# Varying a nanobody against a DUF4160 protein

The target is a DUF4160 domain-containing protein from unclassified Acidobacteriota.

Target sequence: MPTFVRRGGFEIRIYTLDHPPPHVHVFKAGAILKVDLSTCLVTEIAGDISDRNVRRAERLVAAHAEGLRQEWETLHGQE

Starting nanobody, numbered sequentially rather than by an antibody scheme: QVQLVESGGGLVQAGGSLRLSCAASGITDSIVFMGWYRQAPGKERELVAGIMLRDGSGYYADSVKGRFTISRDNAKNTVYLQMNSLKPEDTAVYYCAAYEDGGGLISYWGQGTQVTVSS

In silico complex, binder last:
């Protein structure tokens, strides 16, 4: 699964086999976060991550939101 | 249910090597990550090394790059951490971890294995 954005130790990925609602996975220092693309908020976390880095992940997704939503539509073809 | 059992910890002199093993049971196709964390007394638990199982990509903490190697056997039920050139600051309890993504993210943790590096 290709990394869509790689910045500051954060990696944003979109999986081709995911289902709605539109979301991305953000990886940071071994933690995985699901981030909803409509709100750009973290909805789920696996692993250990600080609150500060959760907010940083949300800001990074928001900064790239238009491109991420377009890539979601390209990969999943529906919306 | 995923269960993780660590082995291979112990006491070793600085400069030495240890190999940790994490045997997993109950693994499903929804497991997306396996890796090793460590926690020294009075410190937060930190990731040491991990493998993203869907694409095989690996991660290493900067403090262990070039000294530690994570690997997974072909049966995909066991991950290993080869720890070389050990230092006293590597002394910690090492925990195996796995993340499941089956509609929600879930973390599973082993009980931990003590690694002590003497000077």
């Amino acid at each position: 699964m290709p990394t869509f954005v790689r910045r500051g130790g954060f990696e944003i990925r979109i999986y081709t086999l995911d289902h709605p609602p539109p979301h991305v996975h953000v990886f940071k220092a071994g933690a995985i976060l699901k981030v909803d693309l409509s709100t750009c908020l973290v909805t789920e976390i696996a692993g250990d991550i600080s609150d500060r880095n959760v907010r940083r992940a949300e800001r990074l997704v928001a900064a790239h939101a238009e491109g991420l939503r377009q890539e979601w539509e390209t990969l999943h073809g529906q919306e | 249910q995923v269960q993780l059992v660590e082995s291979g910890g112990g006491l070793v002199q600085a400069g030495g090597s240890l190999r940790l093993s994490c045997a997993a049971s109950g693994i499903t196709d929804s497991i997306v990550f396996m890796g090793w964390y460590r926690q020294a007394p009075g410190k937060e638990r930190e990731l040491v090394a991990g493998i993203m199982l869907r694409d095989g990509s690996g991660y290493y903490a900067d403090s262990v790059k070039g000294r530690f190697t994570i690997s997974r056997d072909n049966a995909k039920n066991t991950v290993y951490l080869q720890m070389n050139s050990l230092k006293p600051e590597d002394t910690a309890v090492y925990y195996c971890a796995a993340y499941e993504d089956g509609g929600g993210l879930i973390s599973y943790w082993g009980q931990g294995t003590q690694v002590t590096v003497s000077s």

All structures and binding effects here are computed predictions, not measurements.

## CDR3 and the strands around target Ile32

The first variant changes the binder's Met52 to Val, Gly104 to Arg and Leu105 to Lys. Met52 rests on target Phe27 and Ile32, and Gly104 grazes Lys34 and Glu44. Leu105 lies across target Ile32, Lys34 and Glu44 through Ala46, with a backbone hydrogen bond to Glu44.

According to the prediction, this variant binds far worse than the starting design, which remains the reference (the best design so far). No reliable pose emerges. Added positive charge beside target Lys34 and lost hydrophobic contact are both plausible causes.

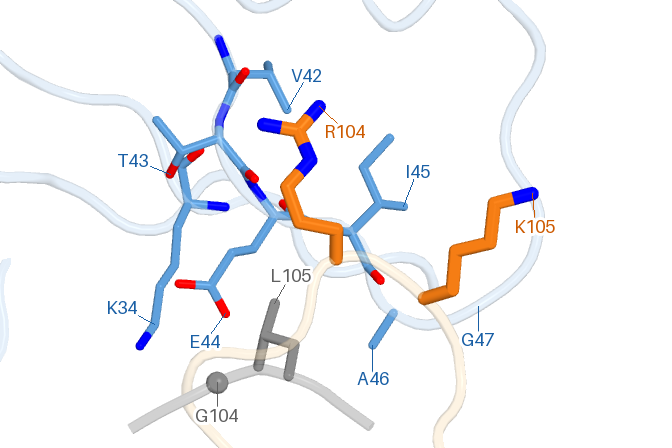
Leu105 to Lys and Gly104 to Arg, overlaid on the reference pose near target Lys34 and Glu44, with old side chains gray, new ones orange and target residues blue. Throughout, dashed lines are the polar contacts of just the one model drawn; the text follows the consensus of the predictions, so the two can differ.

Next come Tyr99 to Gln and Leu105 to Ile. Tyr99 touches target Gly30, Ile32, Ala46 and Gly47, and hydrogen-bonds to the Gly30 backbone.

The variant looks about as good a binder as the reference in the prediction, and is not kept. The pose shifts: Gln99 hydrogen-bonds to target Tyr15 and His25, while Ile105 retains most of leucine's contacts. The binder's Arg45 loses its salt bridge to target Asp48, so gains and losses may cancel.

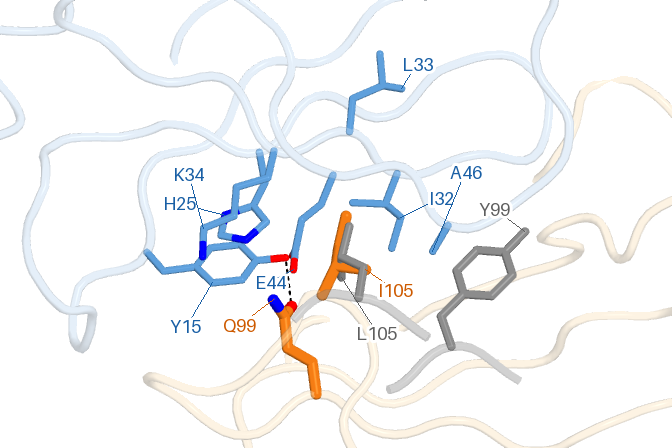
Leu105 to Ile and Tyr99 to Gln, with target Tyr15, His25, Ile32 and Glu44.

Another variant combines Met52 to Phe, Tyr99 to Phe and Ser107 to Arg. This alters the contact with target Phe27 and removes the hydroxyls that bond to the target backbone at Gly30 and Gly47.

As a result, much predicted affinity is lost, and the model finds no convincing placement. Arginine may be too large beside target Gly47, but its effect cannot be separated from the others.

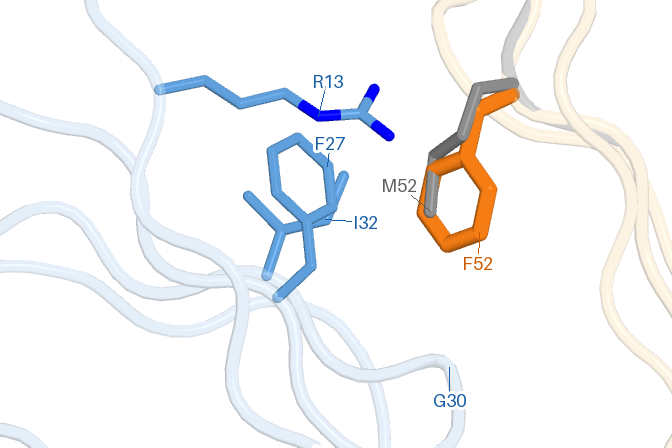
Met52 to Phe, overlaid on the reference pose beside target Arg13, Phe27 and Ile32.

## The rim near target Arg13, Tyr15 and Lys34

Val32 to Ile, Ser57 to Gln and Gly103 to Ser all enlarge residues that only brush the target, at Ile32, Arg13 and Lys34/Glu44 respectively.

Carrying these, the binder forms a much weaker predicted interaction than the reference. Its pose is uncertain, and such faint original contacts do not explain the drop.

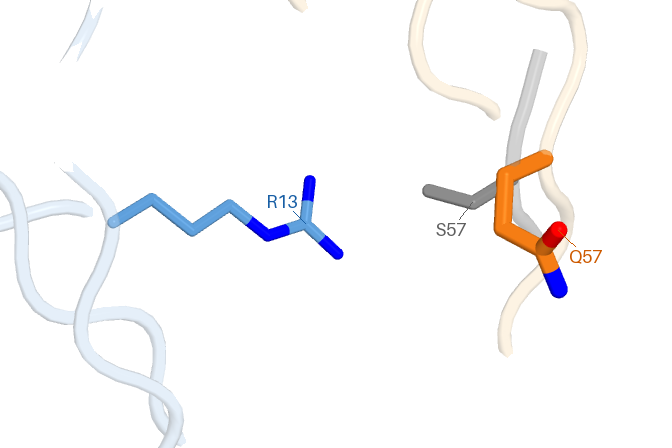
Ser57 to Gln, overlaid on the reference pose next to target Arg13.

The next mutations are Ser57 to Gly, Tyr99 to Lys and Gly104 to Tyr. Of the old residues, only Tyr99 makes substantial contact, around target Ile32 and Ala46.

The computed verdict is strongly destabilizing for binding, with no dependable pose. Lysine may be poorly suited to the nonpolar patch under position 99, and Tyr104 could crowd the neighboring target strand.

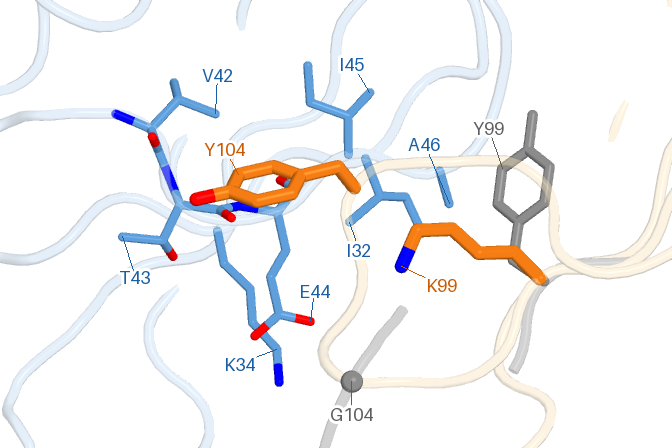
Tyr99 to Lys and Gly104 to Tyr, overlaid on the reference pose by target Ile32, Lys34 and Ala46.

Arg54 to Phe and Gly103 to Tyr put rings where the binder skims target Tyr15 and Lys34/Glu44.

With these applied, binding is predicted to be reduced. The complex is too uncertain to assign contacts, though either ring might demand more room than the rim offers.

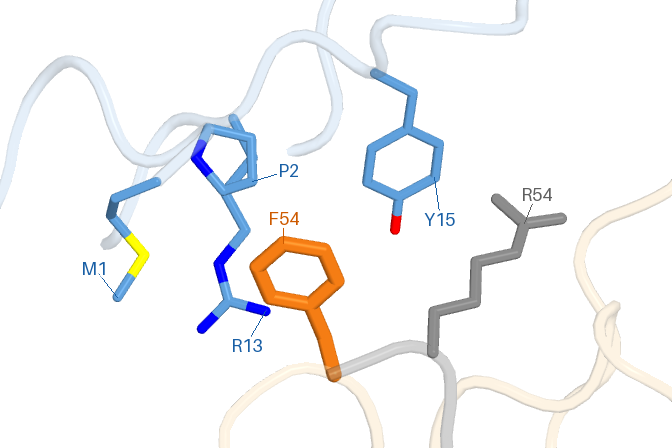
Arg54 to Phe, with target Pro2, Arg13 and Tyr15.

## The hydrophobic center at target Phe27 and Ile32

Now the binder's Val32, lightly touching target Ile32, goes to Leu. Alongside it, Tyr99 to Gly and Leu105 to Met replace the main CDR3 side chains covering target Ile32 and Ala46.

The prediction has this variant binding far worse than the reference, without a trustworthy pose. Removing the whole side chain at 99 probably leaves a gap, although the other mutations may contribute.

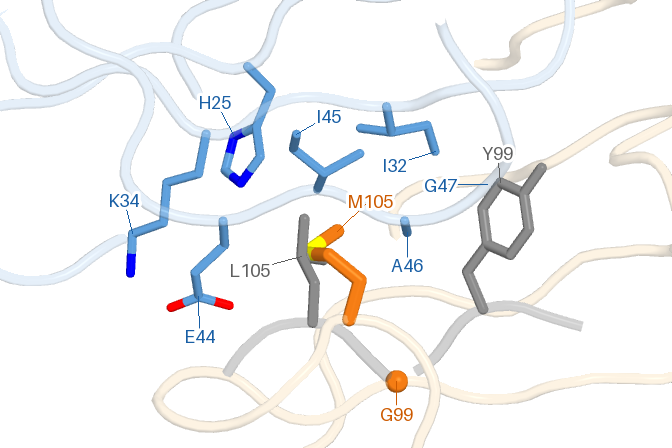
Leu105 to Met and Tyr99 to Gly, with target Ile32, Glu44 and Ala46.

Val32 to Leu returns, this time with Met52 to Phe and Tyr99 to Phe. All the old residues touch target Ile32, with Met52 also meeting Phe27 and Tyr99 bonding to Gly30.

This looks like a far better binder in the prediction, and becomes the reference. Leu32 reaches target Tyr15 and His25 as well as Ile32. Phe52 lies against target Arg13 and Phe27, and Phe99 covers Ile32, Ala46 and Gly47. Better hydrophobic filling seems to outweigh the lost hydrogen bonds from binder positions 99 and 107.

Each mutation has already appeared in a poorly rated variant, so context matters. The earlier setback with both phenylalanines could reflect Arg107, the absence of Leu32, or both.

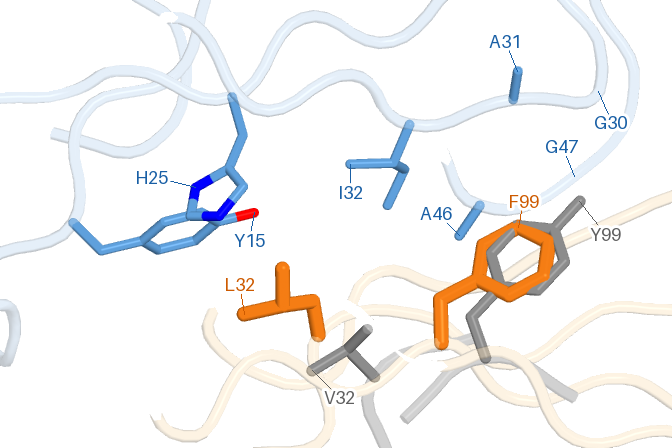
Tyr99 to Phe and Val32 to Leu, with target Tyr15, His25, Ile32 and Ala46.

## The edges at target Leu17, Gly47 and Glu11

On this new reference come Asp29 to Glu, Met34 to Ile and Ser107 to Ile. Asp29 and Met34 have no lasting target contact, and Ser107 now just grazes target Ala46 and Gly47.

Predicted affinity is lost, so the reference stays. Glu29 reaches target Leu17 and Ile107 meets Ala46, while Ile34 makes no steady contact. These gains may not repay losses elsewhere, including the salt bridge from binder Arg45 to target Asp48.

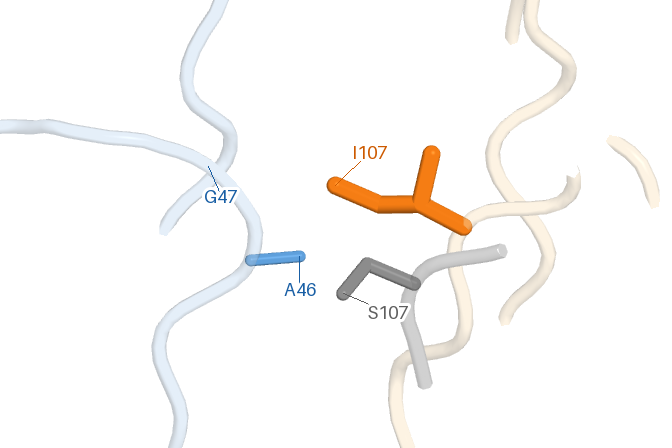
Ser107 to Ile beside target Ala46 and Gly47.

The following variant has Arg54 to Ala, Ser57 to Arg and Gly104 to Thr. In the reference, Arg54 leans on target Tyr15, Ser57 hydrogen-bonds to Arg13, and Gly104 brushes Lys34 and Glu44.

The modelled interaction is stronger, making this the new reference. Ala54 still touches target Tyr15, and Arg57 forms a salt bridge with Glu11, despite nearby Arg6 and Arg13. Thr104 stays peripheral, but the binder's Gly103 gains a backbone hydrogen bond to target Lys34. Either new bond could account for the gain.

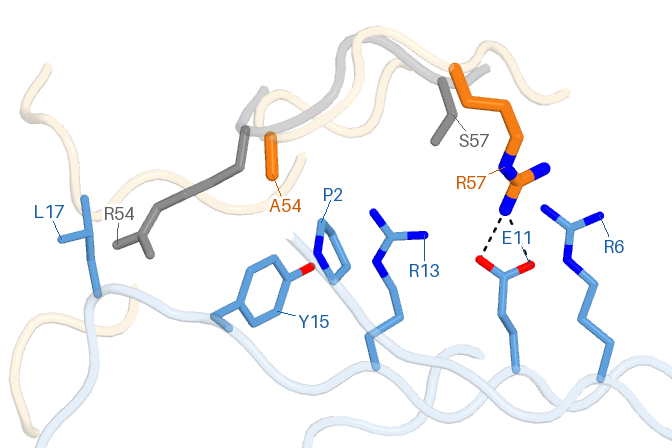
Ser57 to Arg and Arg54 to Ala, with target Arg6, Glu11, Arg13 and Tyr15.

## The face around target Tyr15, His25 and Phe27

Leu32 to Ala, Phe99 to Leu and Leu105 to His change side chains that converge on target Ile32. Leu32 also touches target Tyr15 and His25, and the other two share Ala46.

The model rates this as strongly destabilizing for binding and cannot settle on a pose. Smaller or more polar residues likely leave the hydrophobic center poorly filled.

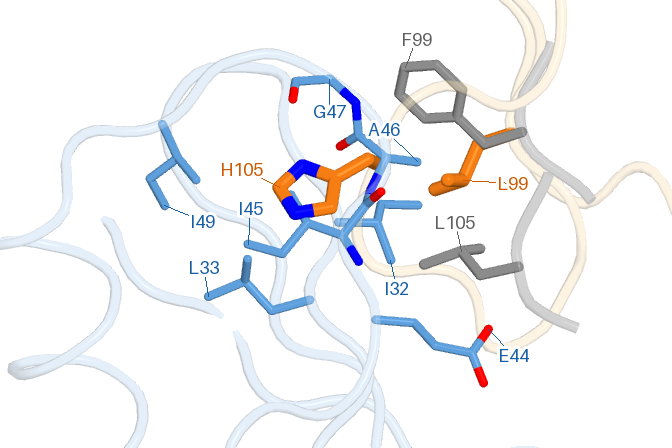
Leu105 to His and Phe99 to Leu, overlaid on the reference pose by target Ile32, Glu44 and Ala46.

Phe33 to Arg and Ala54 to Ser make the binder more polar where it meets target Phe27 and Tyr15, respectively.

With both applied, binding is expected to fall sharply. No reliable complex is found. The likelier culprit is Arg33, which puts a charge into a hydrophobic contact.

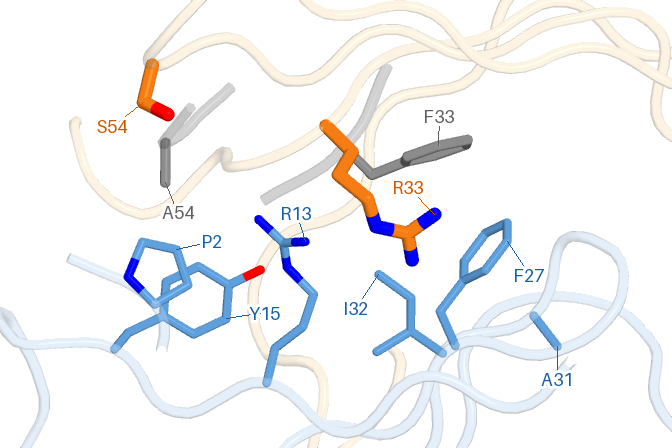
Phe33 to Arg and Ala54 to Ser, overlaid on the reference pose near target Tyr15 and Phe27.

The same contacts with target Phe27 and Tyr15 are changed by Phe33 to Ile and Ala54 to Leu. They come with Thr104 to Glu, at the fringe of target Lys34 and Glu44.

According to the prediction, the variant binds far worse than the reference. Ile33 touches target Phe27 and Ile32, Leu54 reaches Pro2 and Tyr15, and Glu104 remains marginal. However, binder Leu47 and Tyr59 lose target Phe27, and binder Tyr37 loses Gly30. The new shapes may disturb how their neighbors sit.

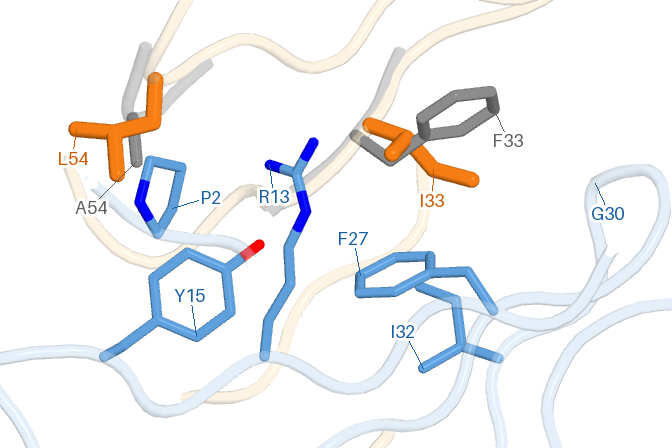
Phe33 to Ile and Ala54 to Leu, with target Pro2, Tyr15, Phe27 and Ile32.

## Polar contacts at target Arg13, Lys34 and His19

Next are Leu32 to Ile, Asp55 to Trp and Gly103 to Glu. Leu32 spans target Tyr15, His25 and Ile32, Asp55 forms a salt bridge with Arg13, and Gly103 bonds through its backbone to Lys34.

This looks like a much worse binder in the model, with no credible pose. Tryptophan cannot keep the salt bridge, and isoleucine's branching may fit less well than leucine's.

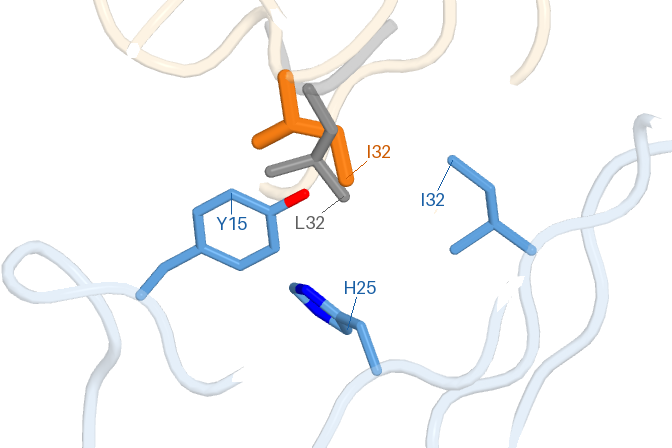
Leu32 to Ile, with target Tyr15, His25 and Ile32.

Arg57 to Lys, Tyr59 to Arg and Asp101 to Ser follow. Arg57 pairs with target Glu11, and Tyr59 rests on Phe27. Asp101 hydrogen-bonds to target His25 and forms a salt bridge with Lys34, though it lies near acidic Asp18 and Glu44.

Much computed affinity is lost. Lys57 makes no steady contact, while Arg59 takes over target Glu11 and keeps Phe27, but sits close to the like-charged Arg13. Ser101 hardly reaches the target, so losing aspartate's bonds is a likely cost.

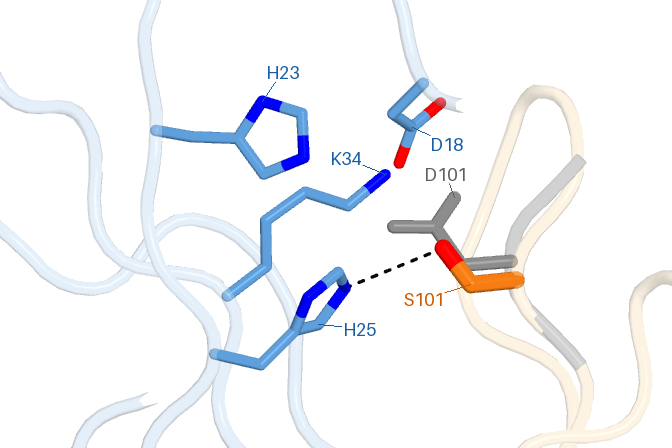
Asp101 to Ser, with target Asp18, His25 and Lys34.

Ser30 to Tyr and Gly56 to Ser change binder residues that have no consistent contact with the target.

Carrying them, the binder forms a stronger predicted interaction and becomes the reference. Tyr30 lies against target Leu17 and His19 and hydrogen-bonds to His19, while Ser56 still makes no steady contact. The ring's reach onto this loop is the likelier explanation, though it is never tested alone.

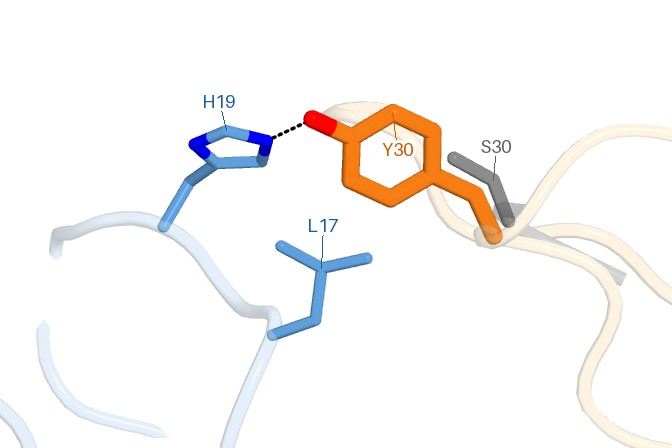
Ser30 to Tyr beside target Leu17 and His19.

## What this target wants

The best design carries Tyr30, Leu32, Phe52, Ala54, Ser56, Arg57, Phe99 and Thr104. It is predicted to bind far better than the start, with a confidently modelled interface.

Final sequence: QVQLVESGGGLVQAGGSLRLSCAASGITDYILFMGWYRQAPGKERELVAGIFLADSRGYYADSVKGRFTISRDNAKNTVYLQMNSLKPEDTAVYYCAAFEDGGTLISYWGQGTQVTVSS

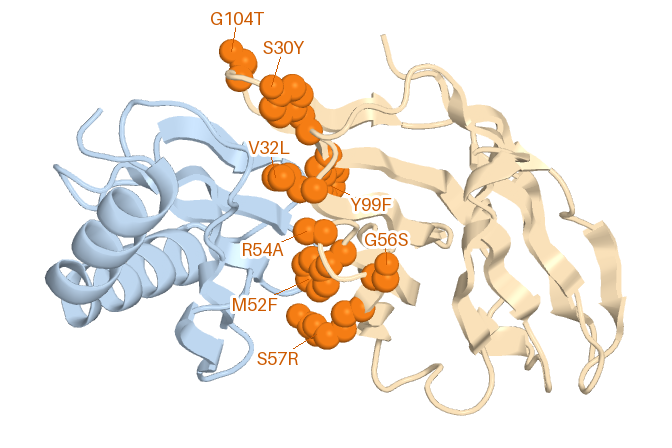
The final complex, with the target pale blue, the binder pale orange and side chains that differ from the start as orange spheres.

The predictions favor a well-filled hydrophobic center over target Phe27, Ile32 and Ala46. The binder supplies leucines at 32 and 105 and phenylalanines at 33, 52 and 99, supported by framework Tyr37 and Leu47. At the edges, they favor a small Ala54 against target Tyr15 and a ring at 30 that can hydrogen-bond to target His19.

Matched charges surround that center: binder Asp55 with target Arg13, Arg57 with Glu11, Asp101 with Lys34, and Arg45 with Asp48.

The predictions disfavor variants that put positive charge at binder positions 33, 99 or 105, hollow out the center, drop Asp55 or Asp101, or replace Gly103. Because every variant changes more than one residue, these preferences are inferences from combinations.